Redesigning a nanobody against a HigA family antitoxin

The target is a HigA family addiction module antitoxin from Acetobacteraceae: MAISRRNMAVALDESEPDVRLLNVHPGEVLGEEFMKPLGLSARGLAREIDVPPNRITEILNGERDVSARTVILLGERLGTSPEFWMNLQVAYDLEEARAAMRRVA

The starting nanobody, numbered sequentially along its chain: QVQLQESGGGLVQAGGSLRLSCAASGSISSLDRMGWYRQAPGKQRELVAVILFGITNYADSVKGRFTISRDNAKNTVYLQMDSLRPEDTAVYYCNALSLSGVLLEYWGQGTQVTVSS

The predicted pose of the binder on its target:
Amino acid sequence: MAISRRNMAVALDESEPDVRLLNVHPGEVLGEEFMKPLGLSARGLAREIDVPPNRITEILNGERDVSARTVILLGERLGTSPEFWMNLQVAYDLEEARAAMRRVA
Amino acid sequence: QVQLQESGGGLVQAGGSLRLSCAASGSISSLDRMGWYRQAPGKQRELVAVILFGITNYADSVKGRFTISRDNAKNTVYLQMDSLRPEDTAVYYCNALSLSGVLLEYWGQGTQVTVSS
């Protein structure tokens, strides 16, 4: 897998897994499950929903959260509810936070 | 209401294999993300594997040894656990998220996996 996977360490107290590798960012879902089957490029999608192309690429790379405005535009173009994308972002964020709190505890 | 029921846990020797199943029942409209968590005694619950559509991700500690898969027709998620180690001993919990309306999270009651050396 070319998408951000950390090599496992044997001892838990000597290394910590990258929790972003465990979680599913909305960008991975957007790219793999919607854009790829529809033949949409980042520039193509950005043009169709009237956002800057770098917004789409940053979401796809896991570098940007989806915002409420963006999820409404995505839902309209892709035929999903805006709730789908927002809930995916919430689930991602909660899992990231839980993993971070586990590392500190 | 959705109910998740795990099965397939038990006692196994190190190096052995187990297959966990989690069947969803009840008023199922959509379970978008499913996954497995585990909790060892004295430790916090941790995510082990997740499946969302065709996307799978694993904790580094289990990658290459565990495989998550899903049968959408049966609303069932599986965790194939190979090359088991004593450190894999834990209660394993099934988890599911419904994403398309109100965010709903469901948990199973857990199944014990014990790996003896």

Every structure and outcome here is a computed prediction, and none comes from a binding measurement.

Round 1. Does binding go down after replacing the nanobody's L with I at position 99 and S with N at position 100? Result: Yes, predicted binding drops sharply. In the parent sequence, L99 in CDR3 rests against target F84, N87 and L88 and makes backbone hydrogen bonds to F84 and N87, while the S100 backbone bonds to target S81. The variant has no reliable pose, so its contacts cannot explain the loss.

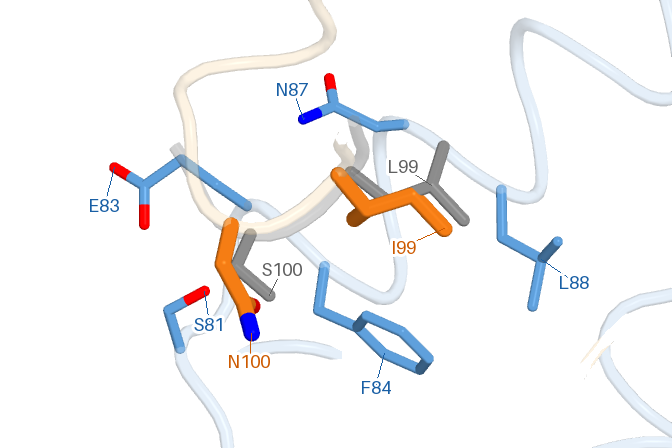
L to I at position 99 and S to N at position 100, overlaid on the parent pose near target S81, F84, N87 and L88, with old side chains gray, new ones orange and target residues blue. These views use one predicted model apiece and draw its polar contacts as dashes; the description keeps to bonds found in a majority of the models.

Round 2. What is the verdict on I to R at position 55 and N to R at position 57? Result: Detrimental, by prediction. In CDR2, I55 lies across target V24, E28, V29, E32 and E33, and N57 touches target L22 and bonds to the N23 backbone. Arginine might seem suited to those glutamates, but no dependable pose emerges. Two long, charged side chains may fit poorly over the valines and leucine.

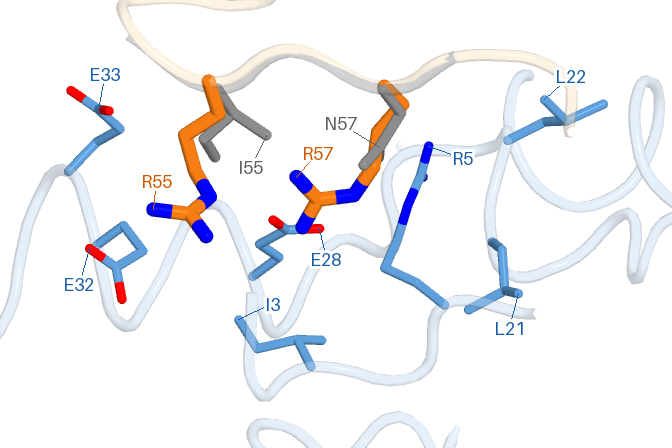
Arginines at positions 55 and 57, overlaid on the parent pose near target L22, E28, E32 and E33.

Round 3. How does binding respond to L to I at position 99 with V to D at position 102? Result: Predicted binding is essentially unchanged, and the parent stays. I99 keeps target N87 and L88 but loses F84, and D102 gives up valine's faint contact with N87. Elsewhere, nanobody E105 gains a salt bridge to target R98. Isoleucine is tolerated here, which casts suspicion on N100, or the pairing, in round 1.

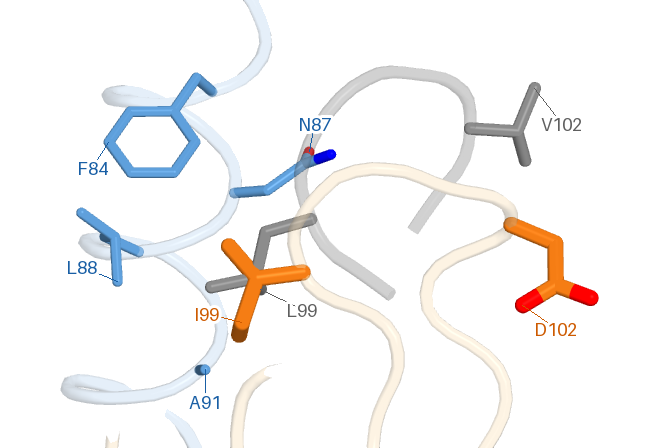
L to I at position 99 and V to D at position 102, with target F84, N87 and L88.

Round 4. With F to P at position 53 and S to T at position 100, is binding tighter or looser than the parent's? Result: Looser, in the prediction. F53 in CDR2 covers target V29, E33 and F84. Proline has far less reach and constrains the backbone, while threonine adds a branch to CDR3. The variant cannot be placed with confidence, and either replacement could be responsible.

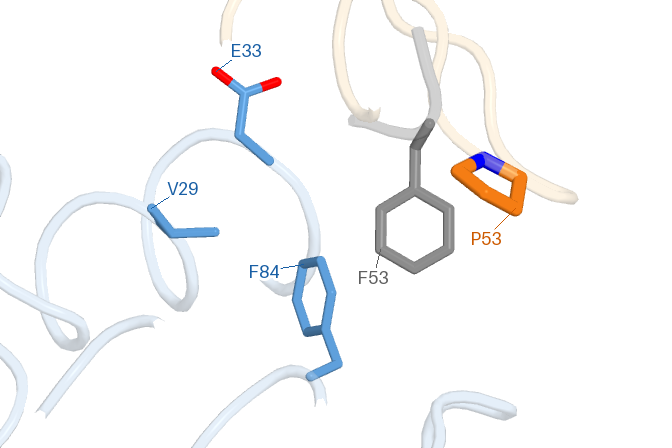
F to P at position 53, with target V29, E33 and F84.

Round 5. Is it favourable to combine L to V at position 52, F to W at position 53, A to I at position 59 and E to Y at position 105? Result: Neutral, as modelled, so the parent stays. V52 keeps leucine's contacts with target V24, V29 and L88, and W53 trades target V29 for F34. I59 touches target L22 as alanine did, and Y105 only grazes target A91 and L94. These hydrophobic contacts seem to allow some variation in size.

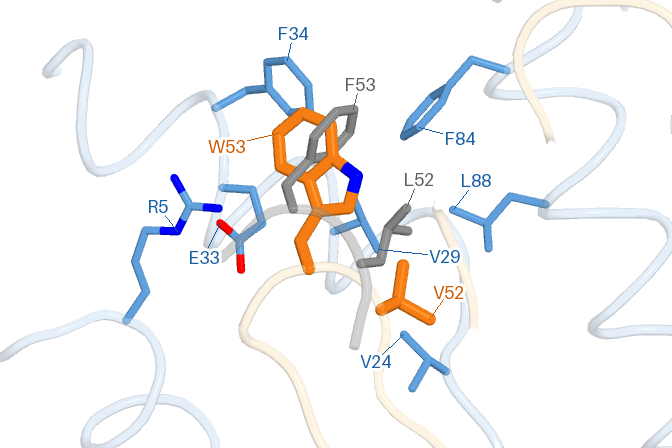
L to V at position 52 and F to W at position 53, with target V24, V29, E33, F34, F84 and L88.

Round 6. Does binding fall after L to W at position 52, Y to K at position 58, L to I at position 97 and G to D at position 101? Result: Yes, it is predicted to fall, and the pose becomes uncertain. Y58 and L97 hardly touch the target, so the other two are likelier causes. Tryptophan may crowd target V24, V29 and L88, and aspartate may disturb the backbone bond from position 101 to target N87.

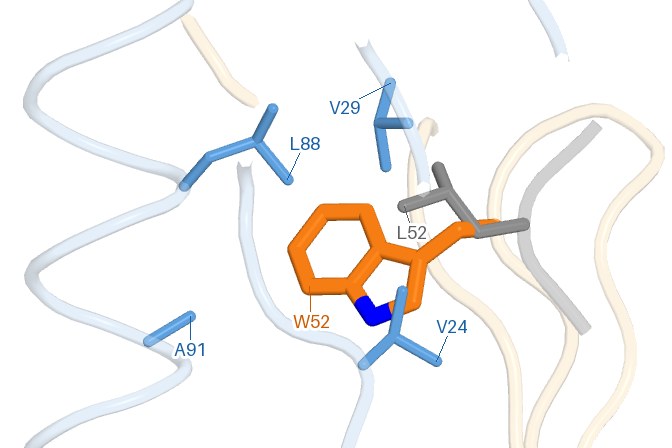
L to W at position 52, with target V24, V29 and L88.

Round 7. What is the verdict on G to S at position 54 and L to P at position 103? Result: Neutral in the model, and neither is kept. S54 retains glycine's backbone bond to target E33 and adds one from its hydroxyl. P103 loses leucine's contacts with target N87 and V90, and nanobody G101 stops bonding to N87. Gains and losses may roughly cancel.

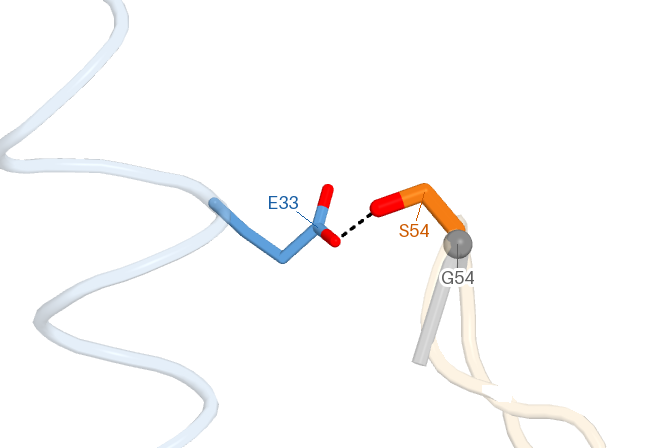
G to S at position 54, with target E33.

Round 8. What happens to binding with V to W at position 50, F to G at position 53, I to H at position 55 and N to Y at position 57? Result: Predicted binding is about the same, and the parent stays. The pose, however, is different. W50 meets target F34, P37 and L38, Y57 also meets L38, and H55 bonds to the target's E76 backbone. Removing the F53 and I55 side chains may have released CDR2 from its original patch.

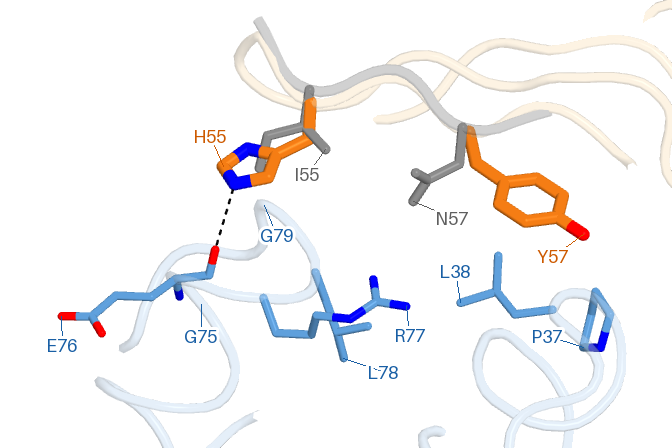
I to H at position 55 and N to Y at position 57, with the old binder overlaid on the new pose near target L38, E76 and G79.

Round 9. Do I to F at position 55 and L to V at position 99 tighten or loosen binding? Result: They are predicted to loosen it, leaving no trustworthy pose. Both stay hydrophobic, but a flat ring may fit poorly where isoleucine lay against target V24 and V29, and valine has less reach toward target L88. Shape seems to matter as well as greasiness.

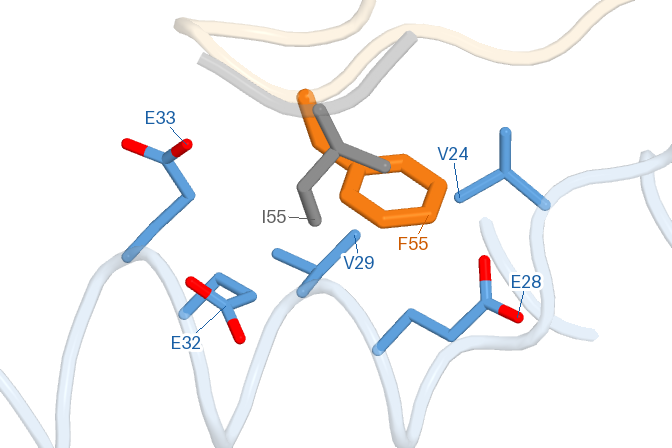
I to F at position 55, with target V24, E28, V29, E32 and E33.

Round 10. Are G to T at position 54 and N to H at position 57 favourable? Result: Yes, predicted binding improves, and this becomes the parent sequence. T54 bonds to target E33 through both backbone and side chain. H57 keeps asparagine's contacts with target L22 and N23, and adds packing against V24 and hydrogen bonds to E28 and the L22 backbone. A polar ring plausibly suits this mixed acidic and hydrophobic surface, though the two replacements share the credit.

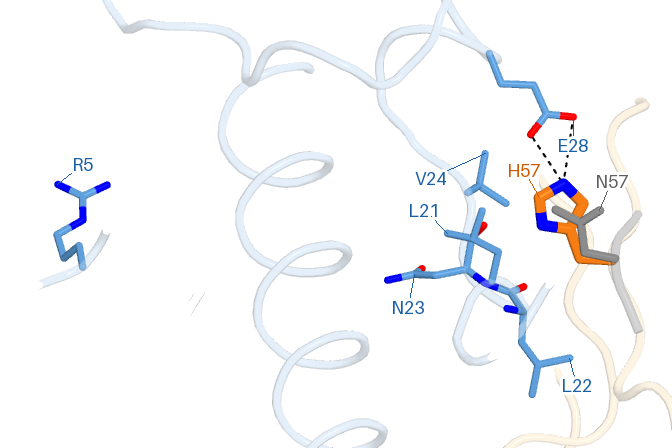
N to H at position 57, with target L22, N23, V24 and E28.

Round 11. Does binding decline with R to Y at position 33, T to G at position 54, I to T at position 55 and H to N at position 57? Result: Yes, steeply, by prediction, and no convincing pose is found. This set undoes round 10, makes position 55 more polar, and removes the charge with which R33 in CDR1 pairs with target E95. Any of these could contribute.

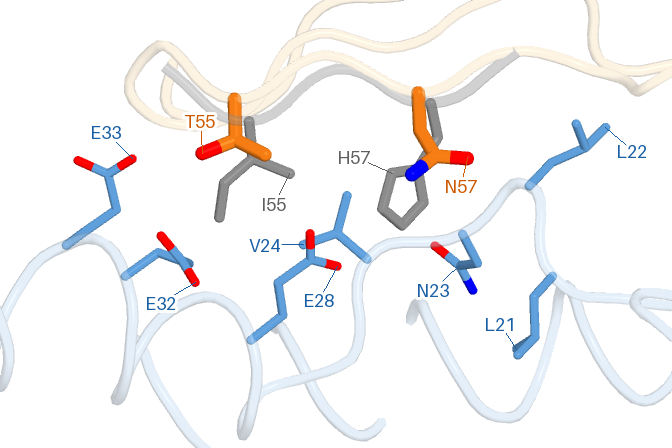
H to N at position 57 and I to T at position 55, overlaid on the parent pose near target L22, V24, E28 and E33.

Round 12. What is the verdict on Y to L at position 58 and L to D at position 99? Result: Strongly detrimental in the prediction, with the pose unresolved. Y58 only brushes target L22, so aspartate is the likelier cause. It would put a charge against target F84 and L88, which offer nothing to balance it.

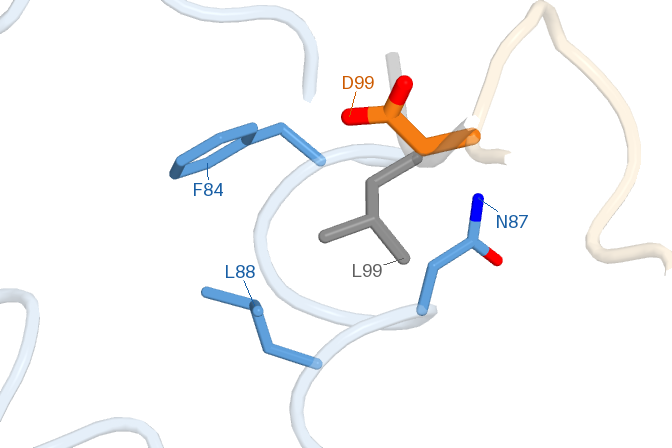
L to D at position 99, with target F84, N87 and L88.

Round 13. How does binding fare with L to R at position 52 and L to M at position 99? Result: Predicted binding is severely impaired. Both leucines touch target L88 in the parent, and the variant has no settled pose. Methionine is a mild replacement, so arginine's charge beside target V24, V29 and L88 is the stronger suspect.

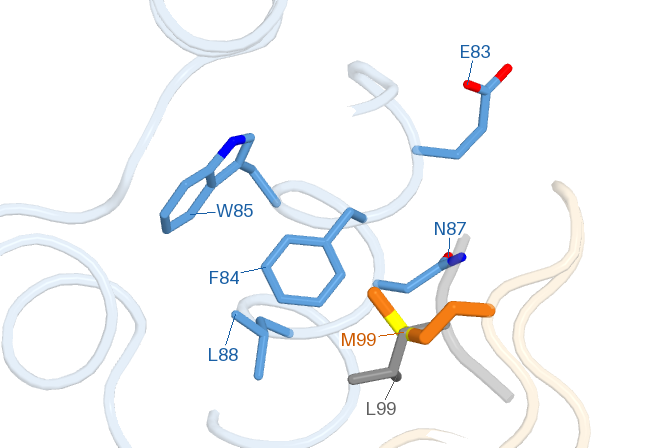
L to M at position 99, overlaid on the parent pose near target F84, N87 and L88.

Round 14. Is binding tighter or looser with L to G at position 99 and G to T at position 101? Result: Looser, as computed. G99 makes no lasting contact, abandoning target F84, N87 and L88. T101 skims target E83 and N87 without glycine's backbone bond, and nanobody R33 loses its salt bridge to target E95. CDR3 seems to need a side chain at position 99 as its anchor.

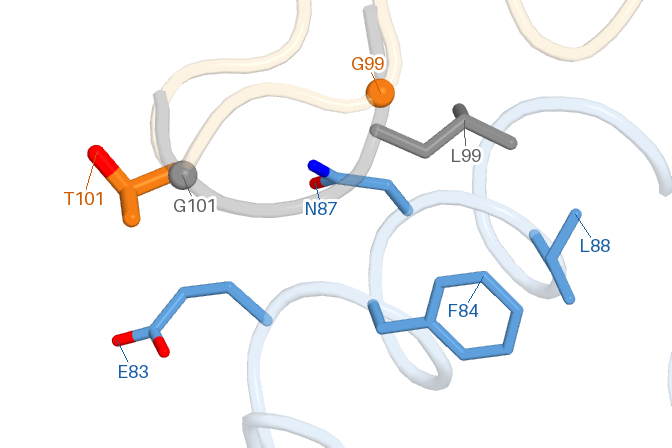
L to G at position 99 and G to T at position 101, with target E83, F84, N87 and L88.

Round 15. Are I to Y at position 55 and V to A at position 102 favourable? Result: No, they are predicted to be unfavourable. Y55 gains hydrogen bonds to target E28 and E33 but loses isoleucine's packing against V29 and E33. Nanobody R33 and Y37 also let go of target E95. A102 grazes target N87 just as valine did, so the bulkier tyrosine is the likelier cause.

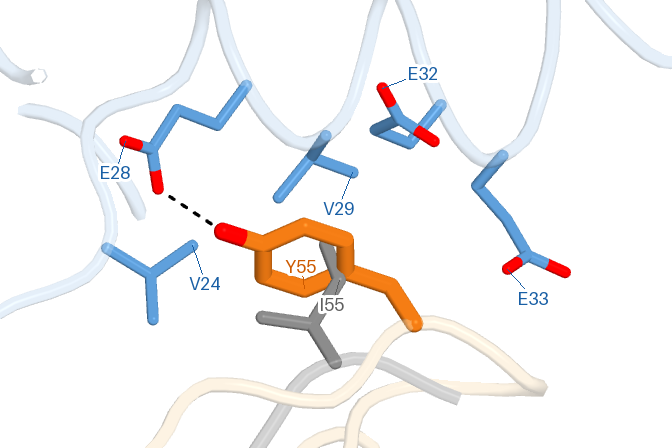
I to Y at position 55, with target V24, E28, V29, E32 and E33.

Round 16. Does binding go down with D to P at position 32, F to L at position 53, Y to S at position 58 and L to F at position 99? Result: No, predicted binding goes up, and all four enter the parent sequence. F99 keeps target F84, N87 and L88 and reaches A91, though the backbone bond to F84 is lost. L53 holds target E33 and F84 but drops V29, P32 loses aspartate's contact with F84, and S58 stays marginal. The framework also gains contacts with target E95 and R102. The larger ring at position 99 may fill its site better, but its contribution is not isolated.

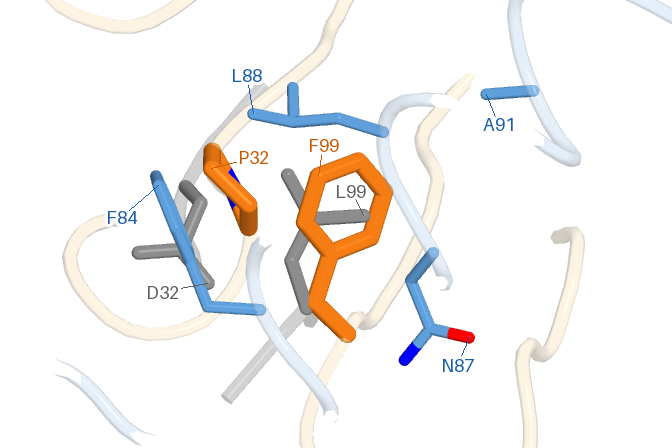
L to F at position 99 and D to P at position 32, with target F84, N87, L88 and A91.

Round 17. What is the verdict on I to Y at position 55 and E to V at position 105? Result: Predicted to be very detrimental, with no credible pose. Tyrosine again displaces the isoleucine lying against target V24 and V29, and valine cannot form the salt bridge that E105 makes with target R98 in this parent. The two costs may add up.

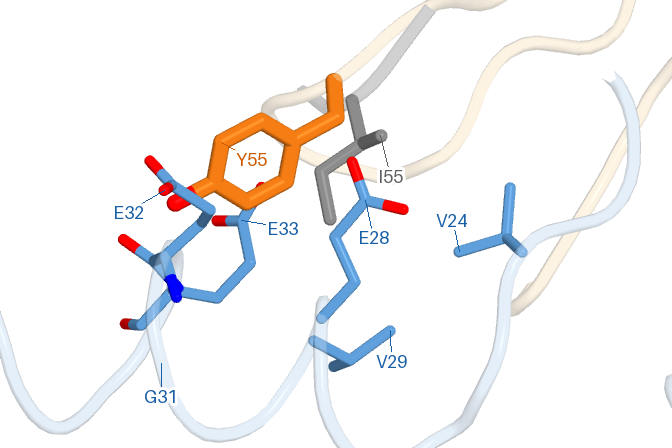
I to Y at position 55, overlaid on the parent pose near target V24, E28, V29, E32 and E33.

Round 18. What do L to V at position 52 and T to N at position 54 do to binding? Result: Predicted binding improves, and both are carried forward. V52 keeps target V24 but loses V29 and L88, while N54 engages target E33 just as threonine did. Nanobody R33 trades its salt bridge with target E95 for a hydrogen bond to N23, and F99 leaves target A91. These contacts do not readily explain the gain.

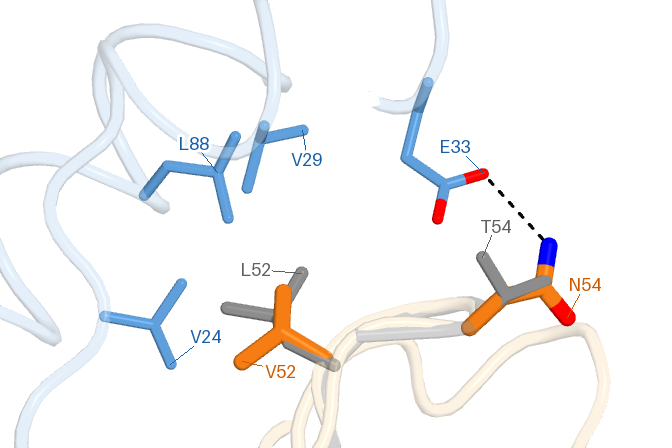
L to V at position 52 and T to N at position 54, with target V24, V29, E33 and L88.

Round 19. Is binding tighter or looser with L to F at position 53, N to S at position 54, F to V at position 99 and L to E at position 104? Result: Much looser, in the prediction. F53 regains target V29 and F84, S54 keeps both bonds to target E33 but not the packing, and position 104 remains out of steady contact. V99 forms backbone bonds to target F84 and N87 yet no longer reaches L88. That gap may matter, although four replacements share the blame.

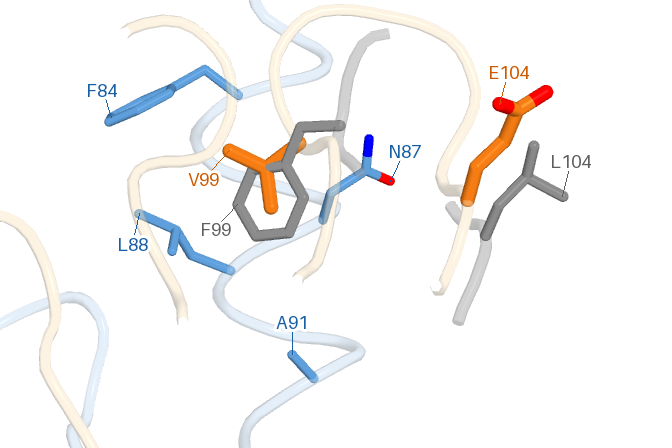
F to V at position 99 and L to E at position 104, with target F84, N87, L88 and A91.

The best design comes from round 18 and combines the replacements of rounds 10, 16 and 18. Its modelled interface is confident, and it is predicted to bind far better than the starting nanobody.

Its sequence is: QVQLQESGGGLVQAGGSLRLSCAASGSISSLPRMGWYRQAPGKQRELVAVIVLNITHSADSVKGRFTISRDNAKNTVYLQMDSLRPEDTAVYYCNALSFSGVLLEYWGQGTQVTVSS

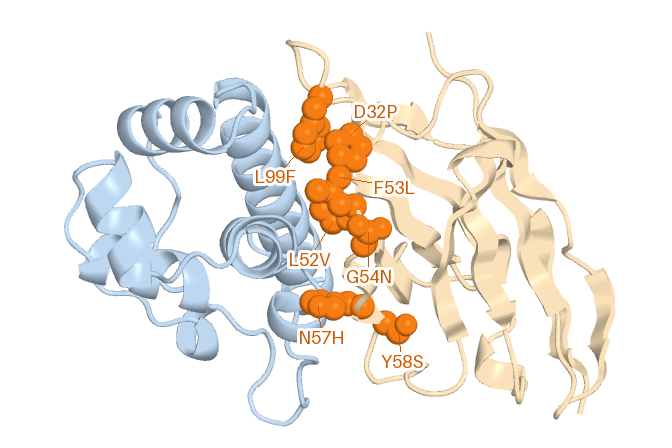
The final complex, with the target pale blue, the nanobody pale orange and the side chains that differ from the start shown as orange spheres.

So what does this target want? Replacements always came in groups, so preferences at single positions are inferences. In CDR3, the predictions favor a sizeable hydrophobic side chain at position 99, such as phenylalanine or leucine, against target F84, N87 and L88. Nearby, G101 and L103 hold target N87, and E105 pairs with target R98.

In CDR2, they favor a modest aliphatic residue at position 52 against target V24, a hydrophobic one at 53, and asparagine or threonine at 54 to bond with target E33. They also favor isoleucine at 55, across target V24, V29 and the neighbouring glutamates, and histidine at 57, linking target L22, V24 and E28. Framework residues Y37, Q44 and L47 extend the interface to target E95, R102 and L22.

The predictions argue against glycine, valine or aspartate at position 99, tryptophan or arginine at 52, and aromatic rings at 55. They also discourage putting arginines at 55 and 57 simply because the target is acidic there.